# A nanobody against the ATP synthase epsilon chain, mutation by mutation

We began with a nanobody of 113 residues, modelled against the epsilon chain of ATP synthase from Bacilli. Every structure and every effect on binding you will hear about came from computation, not from an experiment.

Here was the target: MKLKIVSPMGQFFEGEVEGFVINTKEGQQTVLEEHIDCLSFFDYSEISILDAVASDPIFVALGYLHLVQNEANIMAQFASTDAEQAERIFERLNKRKQTESRRSDDKRIF

And here was the starting nanobody: QVQLQESGGGLVQAGGSLRLSCAASGNTRTILGTGWYRQAPGKEREFVAAITWSGKTNYADSVKGRFTISRDNAKNTVYLQMNSLKPEDTAVYYCASNGKYYWGQGTQVTVSS

In silico complex, binder last:
């Protein structure tokens, strides 16, 4: 299946994978070929790529998974292969987002 | 967009060595892993070796101890050092990145007895 991960800094990952595991607000999801279409939001997740060869985990913060017709698109405010960096950035971004949400009173972002 | 180009193939005697190179160009910061595959005439393409951005490696059983994969990030190049070559290693060798998403054009390796 095709997996694409994008952030404001541009395309982070584009590849063909056997599947992946992601933690969303709906819970942990294992996405394989023929998975149903979905739109799922996340605050912070490790993404584990399911492949026959070695792979590193990917870490994403503040975004969503949009799965349509066996194509997975992940949009995130931050993506990295460094767990500690991703956690630090997530905490910074999450605090900023909470402040903006209180000021704007716009709940559609979350 | 990523382009991959293999080089370093050729003719070598059994027991000899070759070093293959896979040079990447384009949006190379999106490459999180690179692997080598090979295809002998009349056979299916098979996995040879892979390396991740963190340096984790994996090898097919048929090449363990003889082949070594490595990476030079400054040159955006992945190498396959092939030692103790056997006639059964004769194939077209392909590099691929991000699973099987980006492919090179292949380089011929021929091992004579």
């Amino acid at each position: 299946m095709k997996l694409k991960i994008v952030s404001p800094m541009g395309q982070f990952f584009e590849g063909e994978v056997e599947g992946f595991v992601i933690n969303t607000k709906e819970g942990q999801q294992t996405v394989l070929e023929e998975h149903i279409d979905c739109l799922s939001f996340f605050d912070y997740s490790e993404i584990s790529i399911l492949d026959a060869v070695a792979s590193d985990p990917i870490f994403v913060a503040l975004g969503y998974l949009h799965l349509v017709q066996n194509e997975a698109n992940i949009m995130a405010q931050f993506a990295s292969t460094d767990a500690e960096q991703a956690e630090r950035i997530f905490e910074r971004l999450n605090k900023r987002k909470q402040t903006e949400s209180r000021r704007s009173d716009d709940k559609r972002i979350f | 967009q990523v382009q991959l180009q293999e080089s370093g193939g050729g003719l070598v005697q059994a027991g000899g060595s070759l070093r293959l190179s896979c040079a990447a160009s384009g949006n190379t910061r999106t490459i999180l892993g690179t692997g080598w595959y090979r295809q002998a005439p009349g056979k299916e393409r098979e996995f040879v070796a892979a390396i991740t951005w963190s340096g984790k490696t994996n090898y097919a059983d048929s090449v363990k101890g003889r082949f070594t994969i490595s990476r030079d990030n400054a040159k955006n190049t992945v190498y396959l050092q092939m030692n103790s070559l056997k006639p059964e290693d004769t194939a077209v060798y392909y590099c691929a990145s991000n699973g099987k998403y980006y492919w090179g054009q292949g380089t011929q390796v021929t091992v004579s007895s």

Numbering runs sequentially along each chain, with no antibody scheme.

The nanobody's CDR3 lay along the target strand running through Phe13, Glu14, Gly15 and Glu16. Its CDR2 met the target loop bearing Ser55 and Asp56, while the binder's Phe47 and Ala50 rested against that loop's Val53. From CDR1, Leu32 reached the target's Phe12, Phe13, Ile58 and Thr81. A script chose the mutations, applying them each time to the best design so far.

## S54T

The binder with S54T was predicted to be a comparable hit to the starting design. In CDR2, Ser54 had hydrogen-bonded to the target's Asp56 through both backbone and side chain. Threonine, which also carries a hydroxyl, preserved that arrangement and leaned against the aspartate as well. The extra contact brought no clear gain, so serine stayed.

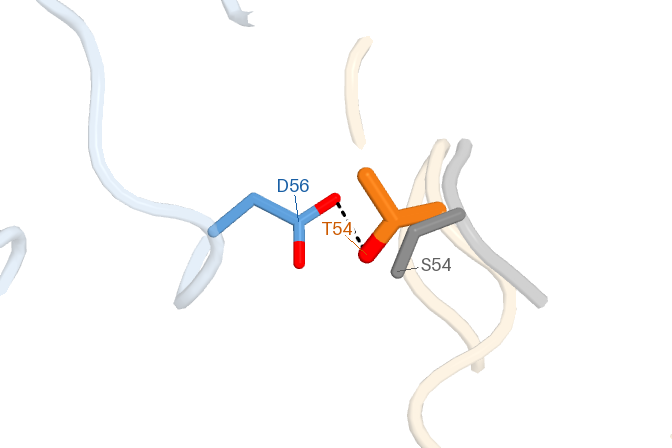
S54T beside the target's Asp56, with the old side chain gray, the new one orange and target residues blue. These views use one predicted model apiece and draw its polar contacts as dashes; a bond that most other predictions lack is treated as absent in the text.

## Y101Q

With the starting design as the baseline, Y101Q sharply lowered predicted affinity. Tyr101, in CDR3, had lain across the target's Lys2, Glu14, Gly15 and Glu16, hydrogen-bonding to Glu14. With glutamine, the binder could not be placed reliably. Perhaps a flexible, neutral amide offered too little in exchange for the broad ring.

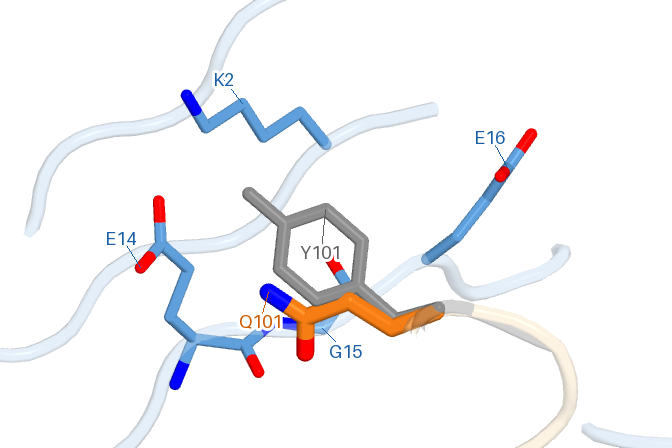
Y101Q laid onto the earlier design's pose, with the target's Lys2, Glu14, Gly15 and Glu16.

## T52Q

Edited by T52Q, the binder was expected to hold the target more strongly. Thr52, in CDR2, had touched the target's Ser55 and Asp56 and hydrogen-bonded to the latter. Glutamine gave up that bond, but bonded to the backbone of the target's Val53 and Ser55 and extended its contact to Ala54. The longer reach of its amide probably suited the loop's exposed backbone. This became the best design so far.

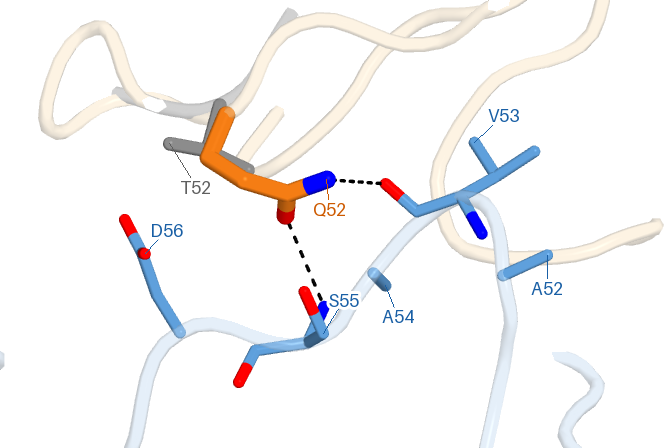
T52Q against the target loop from Ala52 to Asp56.

## Y101H

The binder with Y101H came out as a much weaker predicted hit than the best design so far. Histidine is aromatic, yet no trustworthy pose emerged. Its smaller ring may have been unable to cover the target strand and reach Glu14 as tyrosine had, so tyrosine stayed.

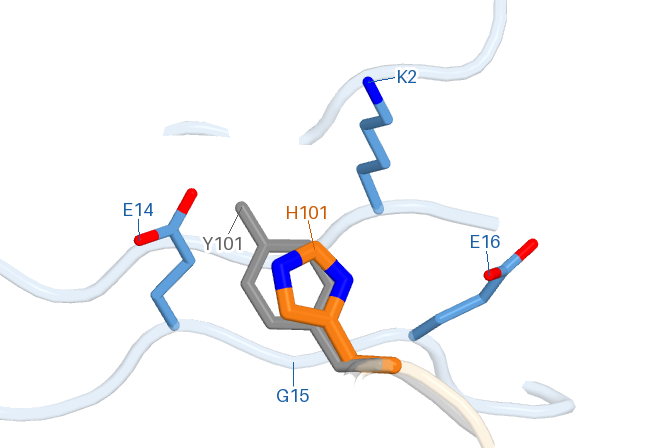
Y101H with the target's Lys2, Glu14, Gly15 and Glu16.

## G33Q/S54N

Relative to the best design so far, G33Q/S54N greatly reduced modelled affinity. The binder's Gly33, in CDR1, had only grazed the target's Val53, while its Ser54 had bonded to the target's Asp56. The double mutant had no dependable placement. Glutamine might have crowded the loop, or asparagine might have disturbed the hydrogen bonds; we could not separate the two.

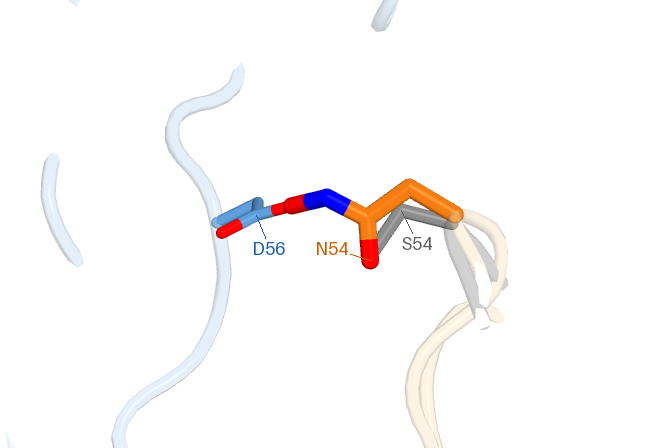
The S54N mutation next to the target's Asp56.

## K100R/Y101E

With K100R/Y101E, the binder was predicted to bind more strongly. In CDR3, Lys100 had paired its backbone with the target's Glu16 and formed a salt bridge to Glu18. Arginine kept both, settled against Glu16 and added a salt bridge to the target's Asp51.

Next door, glutamate covered much the same stretch as tyrosine. It lost the hydrogen bond to the target's Glu14, but gained one to the Glu16 backbone and a salt bridge to Lys2. That charge pairing may have supplied what glutamine and histidine lacked. There were apparent costs: the new negative charge sat near the target's Glu14 and Glu16, and the binder's Gln52 lost its bond to the target's Val53 backbone. Neither mutation could take the credit alone, and both were carried forward.

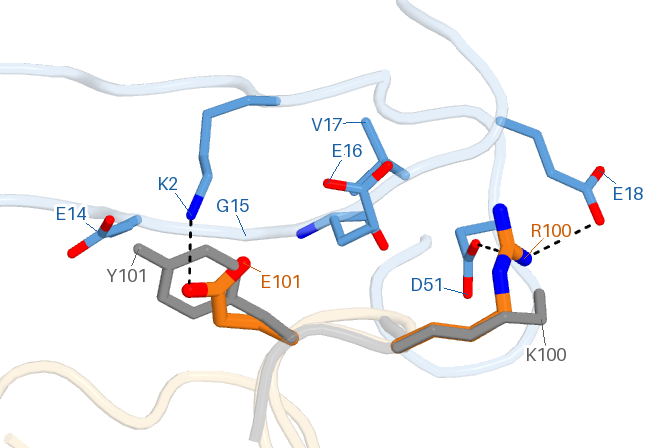
K100R/Y101E among the target's Lys2, Glu14 through Glu18, and Asp51.

## R100H

The binder with R100H was a weaker computed hit than the best design so far. Histidine retained arginine's backbone pairing and contact with the target's Glu16, but the salt bridges to Glu18 and Asp51 gave way to a hydrogen bond with Asp51. Shorter and mostly uncharged, it was presumably a poorer match for this acidic patch. Arginine stayed.

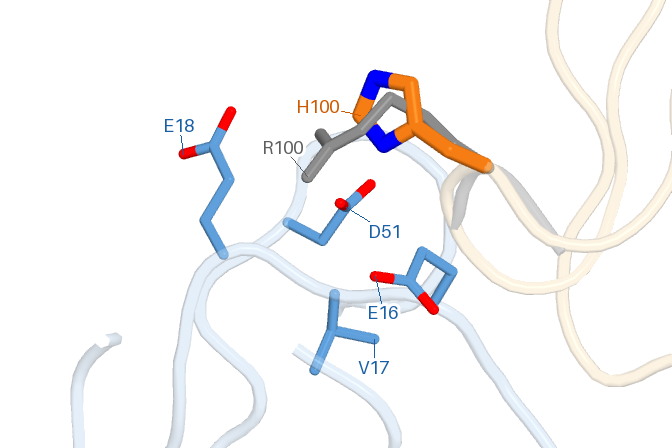
R100H with the target's Glu16, Val17, Glu18 and Asp51.

## G33N/E101F

Against the best design so far, G33N/E101F lowered predicted affinity by a wide margin, and the pose became uncertain. Phenylalanine restored a ring at binder position 101 but could not form glutamate's salt bridge to the target's Lys2. Asparagine, meanwhile, added bulk where glycine had skimmed the target's Val53. Either could have been responsible.

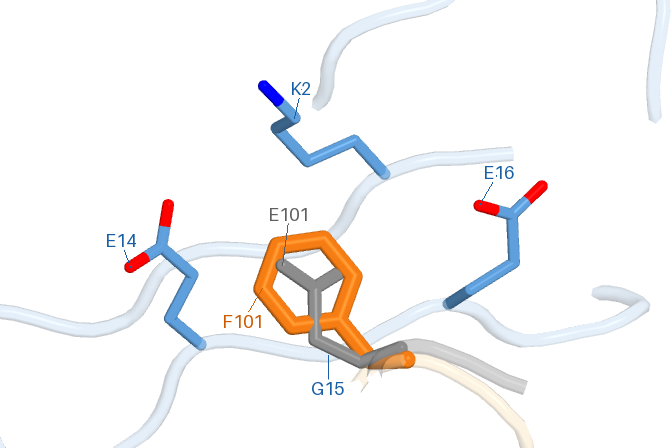
The E101F mutation facing the target's Lys2, Glu14, Gly15 and Glu16.

## S97D

Once edited by S97D, the binder was expected to bind far less strongly. Ser97, in CDR3, had made only glancing contact with the target's Val53, yet aspartate left no convincing pose. That faint contact did not explain so large a loss. One possibility was that a negative charge sat badly between a hydrophobic valine and an acidic strand.

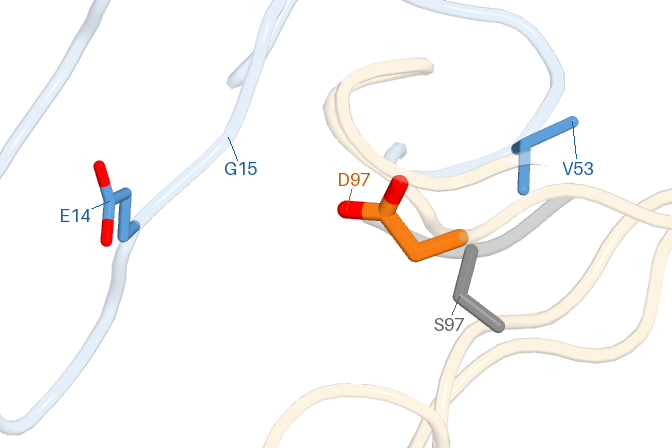
S97D laid onto the earlier design's pose, with the target's Glu14, Gly15 and Val53.

## A50W

The binder with A50W was a far weaker predicted hit than the best design so far. Ala50, at the start of CDR2, had rested its methyl group against the target's Val53. With tryptophan, the complex had no reliable arrangement, most likely because the large ring would not fit in that space.

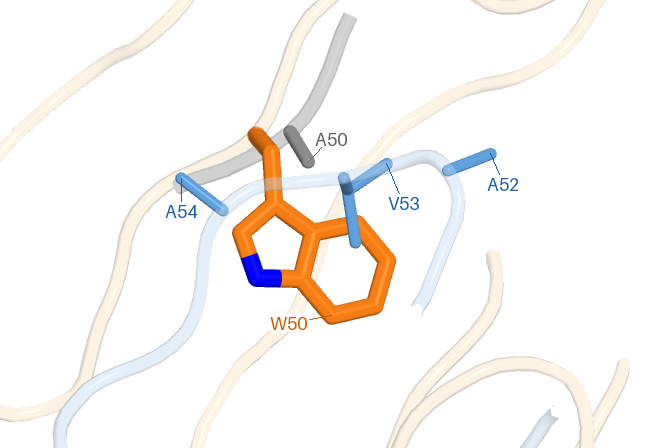
A50W beside the target's Ala52, Val53 and Ala54.

## A50G

Taking the best design so far as the baseline, A50G lowered computed affinity. Without its methyl group, binder position 50 lost steady contact with the target's Val53. The binder's Asn58 gained a hydrogen bond to the target's Ala52 backbone, but its Gln52 lost the one to Ser55. Removing even this small hydrophobic contact seemed to unsettle the fit, so alanine stayed.

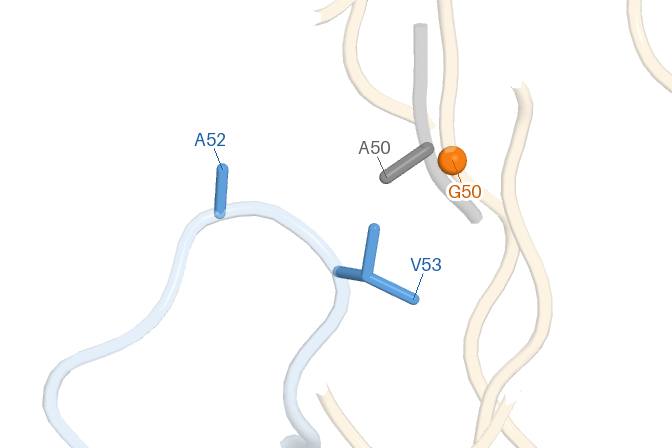
A50G with the target's Ala52 and Val53.

## G33A/Y102N

Carrying G33A/Y102N, the binder was predicted to bind much less strongly, and it could not be positioned with confidence. Both original residues had been marginal contacts, Gly33 with the target's Val53 and CDR3's Tyr102 with its Glu14, so contacts explained little. Every design that replaced Gly33 had now fared badly, hinting at a need for glycine's small size or flexibility, but each had carried a second mutation.

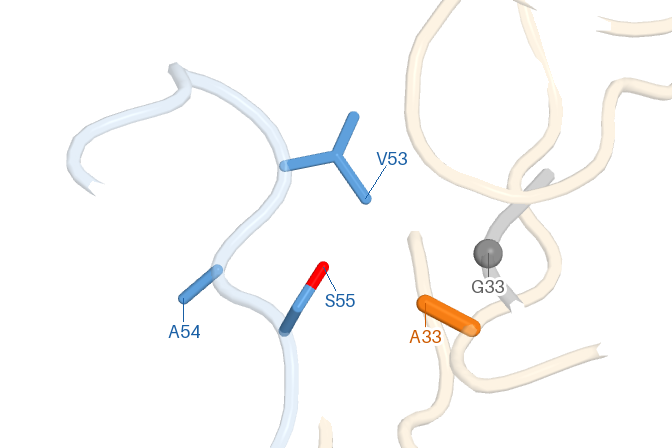
The G33A mutation near the target's Val53, Ala54 and Ser55.

## W53R

The binder with W53R was a stronger predicted hit than the best design so far. By this stage, Trp53 in CDR2 was only brushing the target's Asp56 and Thr81. With arginine, the backbone at this position hydrogen-bonded to Asp56, and the binder's Leu32 gained contact with the target's Ala54 and Asp56. Notice that arginine showed no salt bridge. The benefit may have come from letting the loops settle together once the bulky ring was gone. We carried W53R forward.

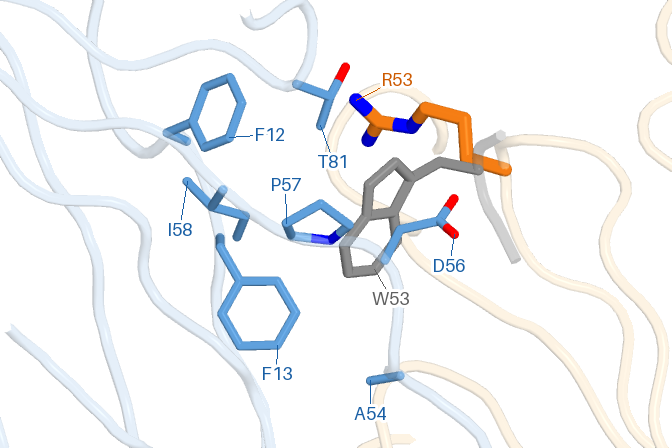
W53R with the target's Phe12, Phe13, Ala54, Asp56, Pro57, Ile58 and Thr81.

## T30I

Compared with the new best design, T30I kept predicted affinity about at baseline. Thr30, in CDR1, had lain against the target's Phe12. Isoleucine held that contact and reached Gln11 too. Both side chains are branched and can present carbon to an aromatic ring, which may explain the tolerance. Threonine stayed.

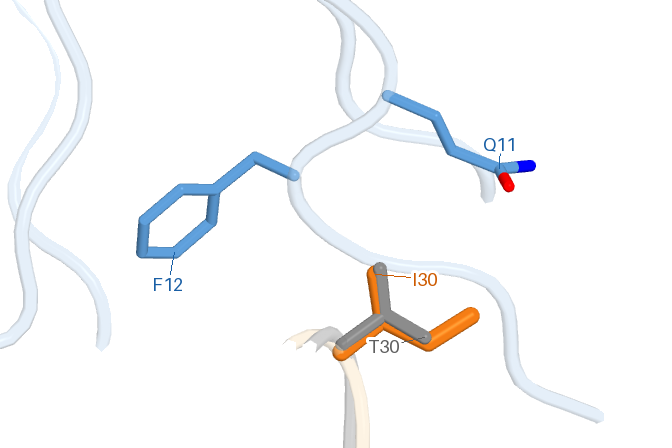
T30I next to the target's Gln11 and Phe12.

## A50L

Edited by A50L, the binder was expected to bind far more weakly. Leucine would ordinarily be a natural partner for the target's Val53, but replacing alanine with it left no credible pose. Taken with tryptophan and glycine, this suggested a space that suited a methyl group and little more.

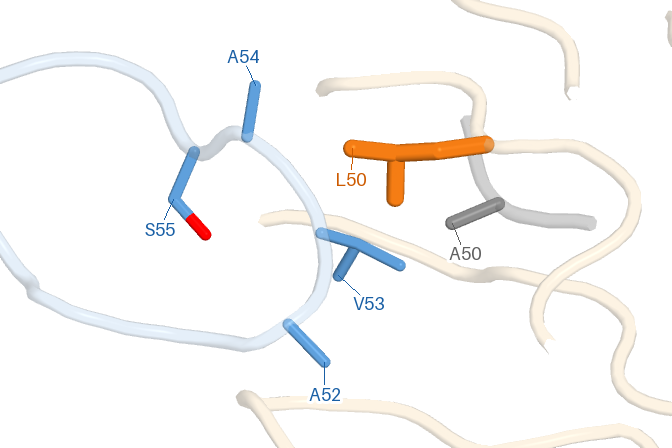
A50L against the target's Ala52, Val53, Ala54 and Ser55.

## R100M

The binder with R100M was a much weaker modelled hit than the best design so far. In that design, Arg100 still paired with the backbone of the target's Glu16 and lay against it, although its earlier salt bridges no longer appeared. Methionine is similarly long but uncharged, and its pose was unresolved. General attraction to the acidic surface may have mattered even without a fixed salt bridge.

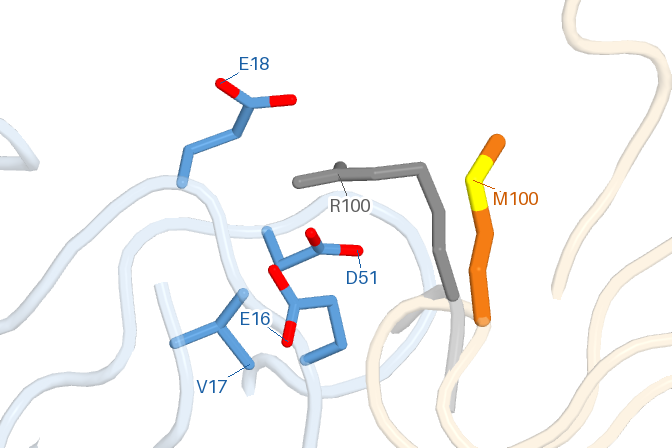
R100M laid onto the earlier design's pose, with the target's Glu16, Val17, Glu18 and Asp51.

## S54F

From the baseline of the best design so far, S54F cut predicted affinity steeply. Phenylalanine found the target's Thr81, but serine's backbone and side-chain hydrogen bonds to Asp56 were gone. Since threonine had been tolerated, a small hydroxyl-bearing residue appeared to be what suited this aspartate.

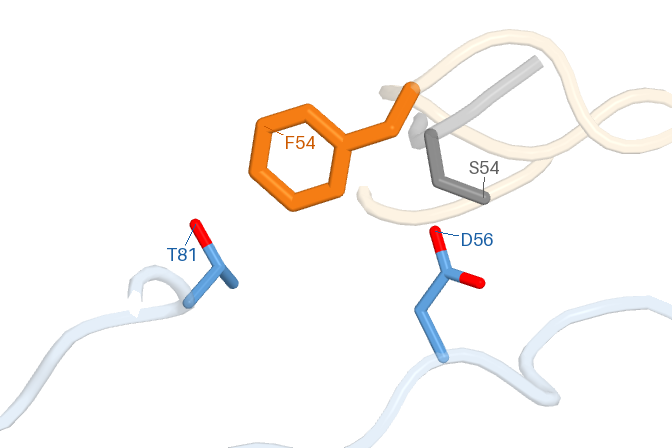
S54F with the target's Asp56 and Thr81.

## R100T

With R100T, the binder was predicted to bind far less strongly, and no firm pose remained. In principle, threonine could have made arginine's backbone bond to the target's Glu16, but it had neither the length nor the charge. Like histidine and methionine, it pointed toward a preference for a positive side chain here.

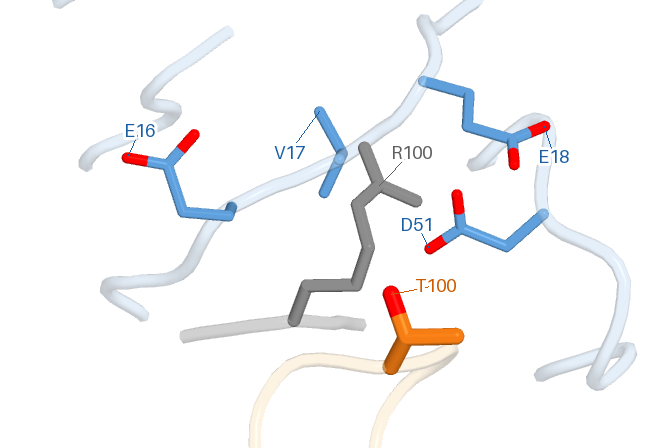
R100T with the target's Glu16, Val17, Glu18 and Asp51.

## L32V/R53A

The binder with L32V/R53A was a far weaker predicted hit than the best design so far. Leu32 had spanned the target's Phe13, Ala54, Asp56 and Ile58; the shorter valine reached only Phe13. Alanine at binder position 53 lost the backbone hydrogen bond to Asp56 and hardly met that residue. Both mutations thinned the same part of the interface, so the blame could not be divided.

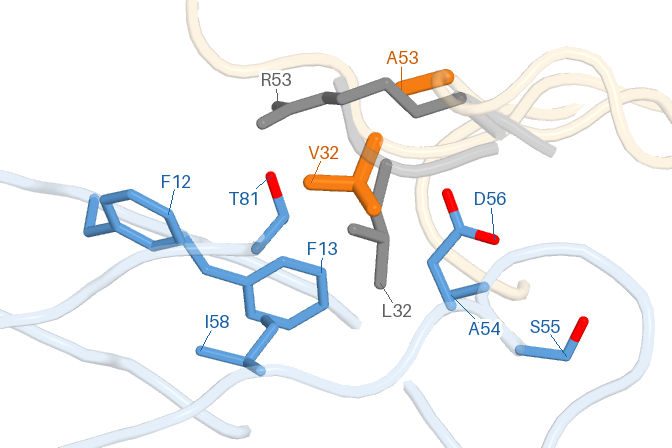
L32V/R53A with the target's Phe12, Phe13, Ala54, Ser55, Asp56, Ile58 and Thr81.

## The best design and what the target wants

The best design overall carried T52Q/W53R/K100R/Y101E. It was predicted to bind far better than the starting nanobody, with moderate confidence in the modelled interface.

Its sequence was: QVQLQESGGGLVQAGGSLRLSCAASGNTRTILGTGWYRQAPGKEREFVAAIQRSGKTNYADSVKGRFTISRDNAKNTVYLQMNSLKPEDTAVYYCASNGREYWGQGTQVTVSS

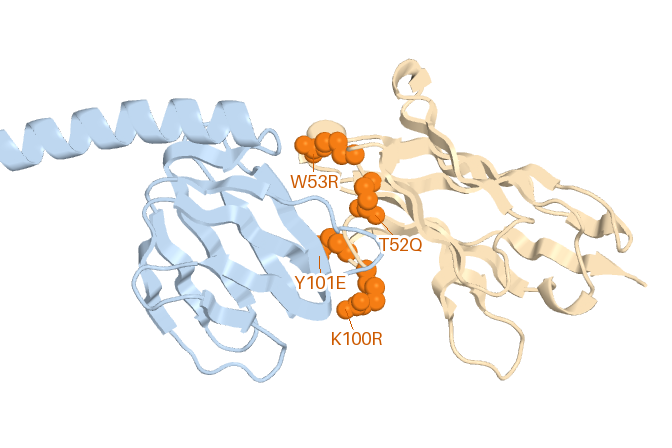
The whole final complex, with the target pale blue, the binder pale orange and the side chains that differ from the start as orange spheres.

So what did the predictions favor? Along the target's Phe13 to Glu16 strand, they favored backbone pairing through the binder's Asn98 and Arg100, with a long, positive side chain at position 100. At binder position 101, tyrosine served, as did glutamate facing the target's Lys2 when introduced together with Arg100.

Around the target's Val53, they favored a close hydrophobic fit from the binder's Tyr37, Phe47 and Ala50, though only Ala50 was varied. Further along that loop, they favored the binder's Gln52 bonding to the target backbone, finally at Ala52 and Ser55, arginine over tryptophan at binder position 53, and serine or threonine at 54 to engage the target's Asp56. In CDR1, Leu32 bridged the target's strand and loop, while position 30 accepted threonine or isoleucine against the target's Phe12.

The predictions argued against enlarging or removing the methyl of the binder's Ala50, neutralizing position 100, or placing aspartate at 97, phenylalanine at 54, or glutamine or histidine at 101. More tentatively, because these were only changed in pairs, they favored leaving the binder's Leu32, Gly33 and Tyr102 alone.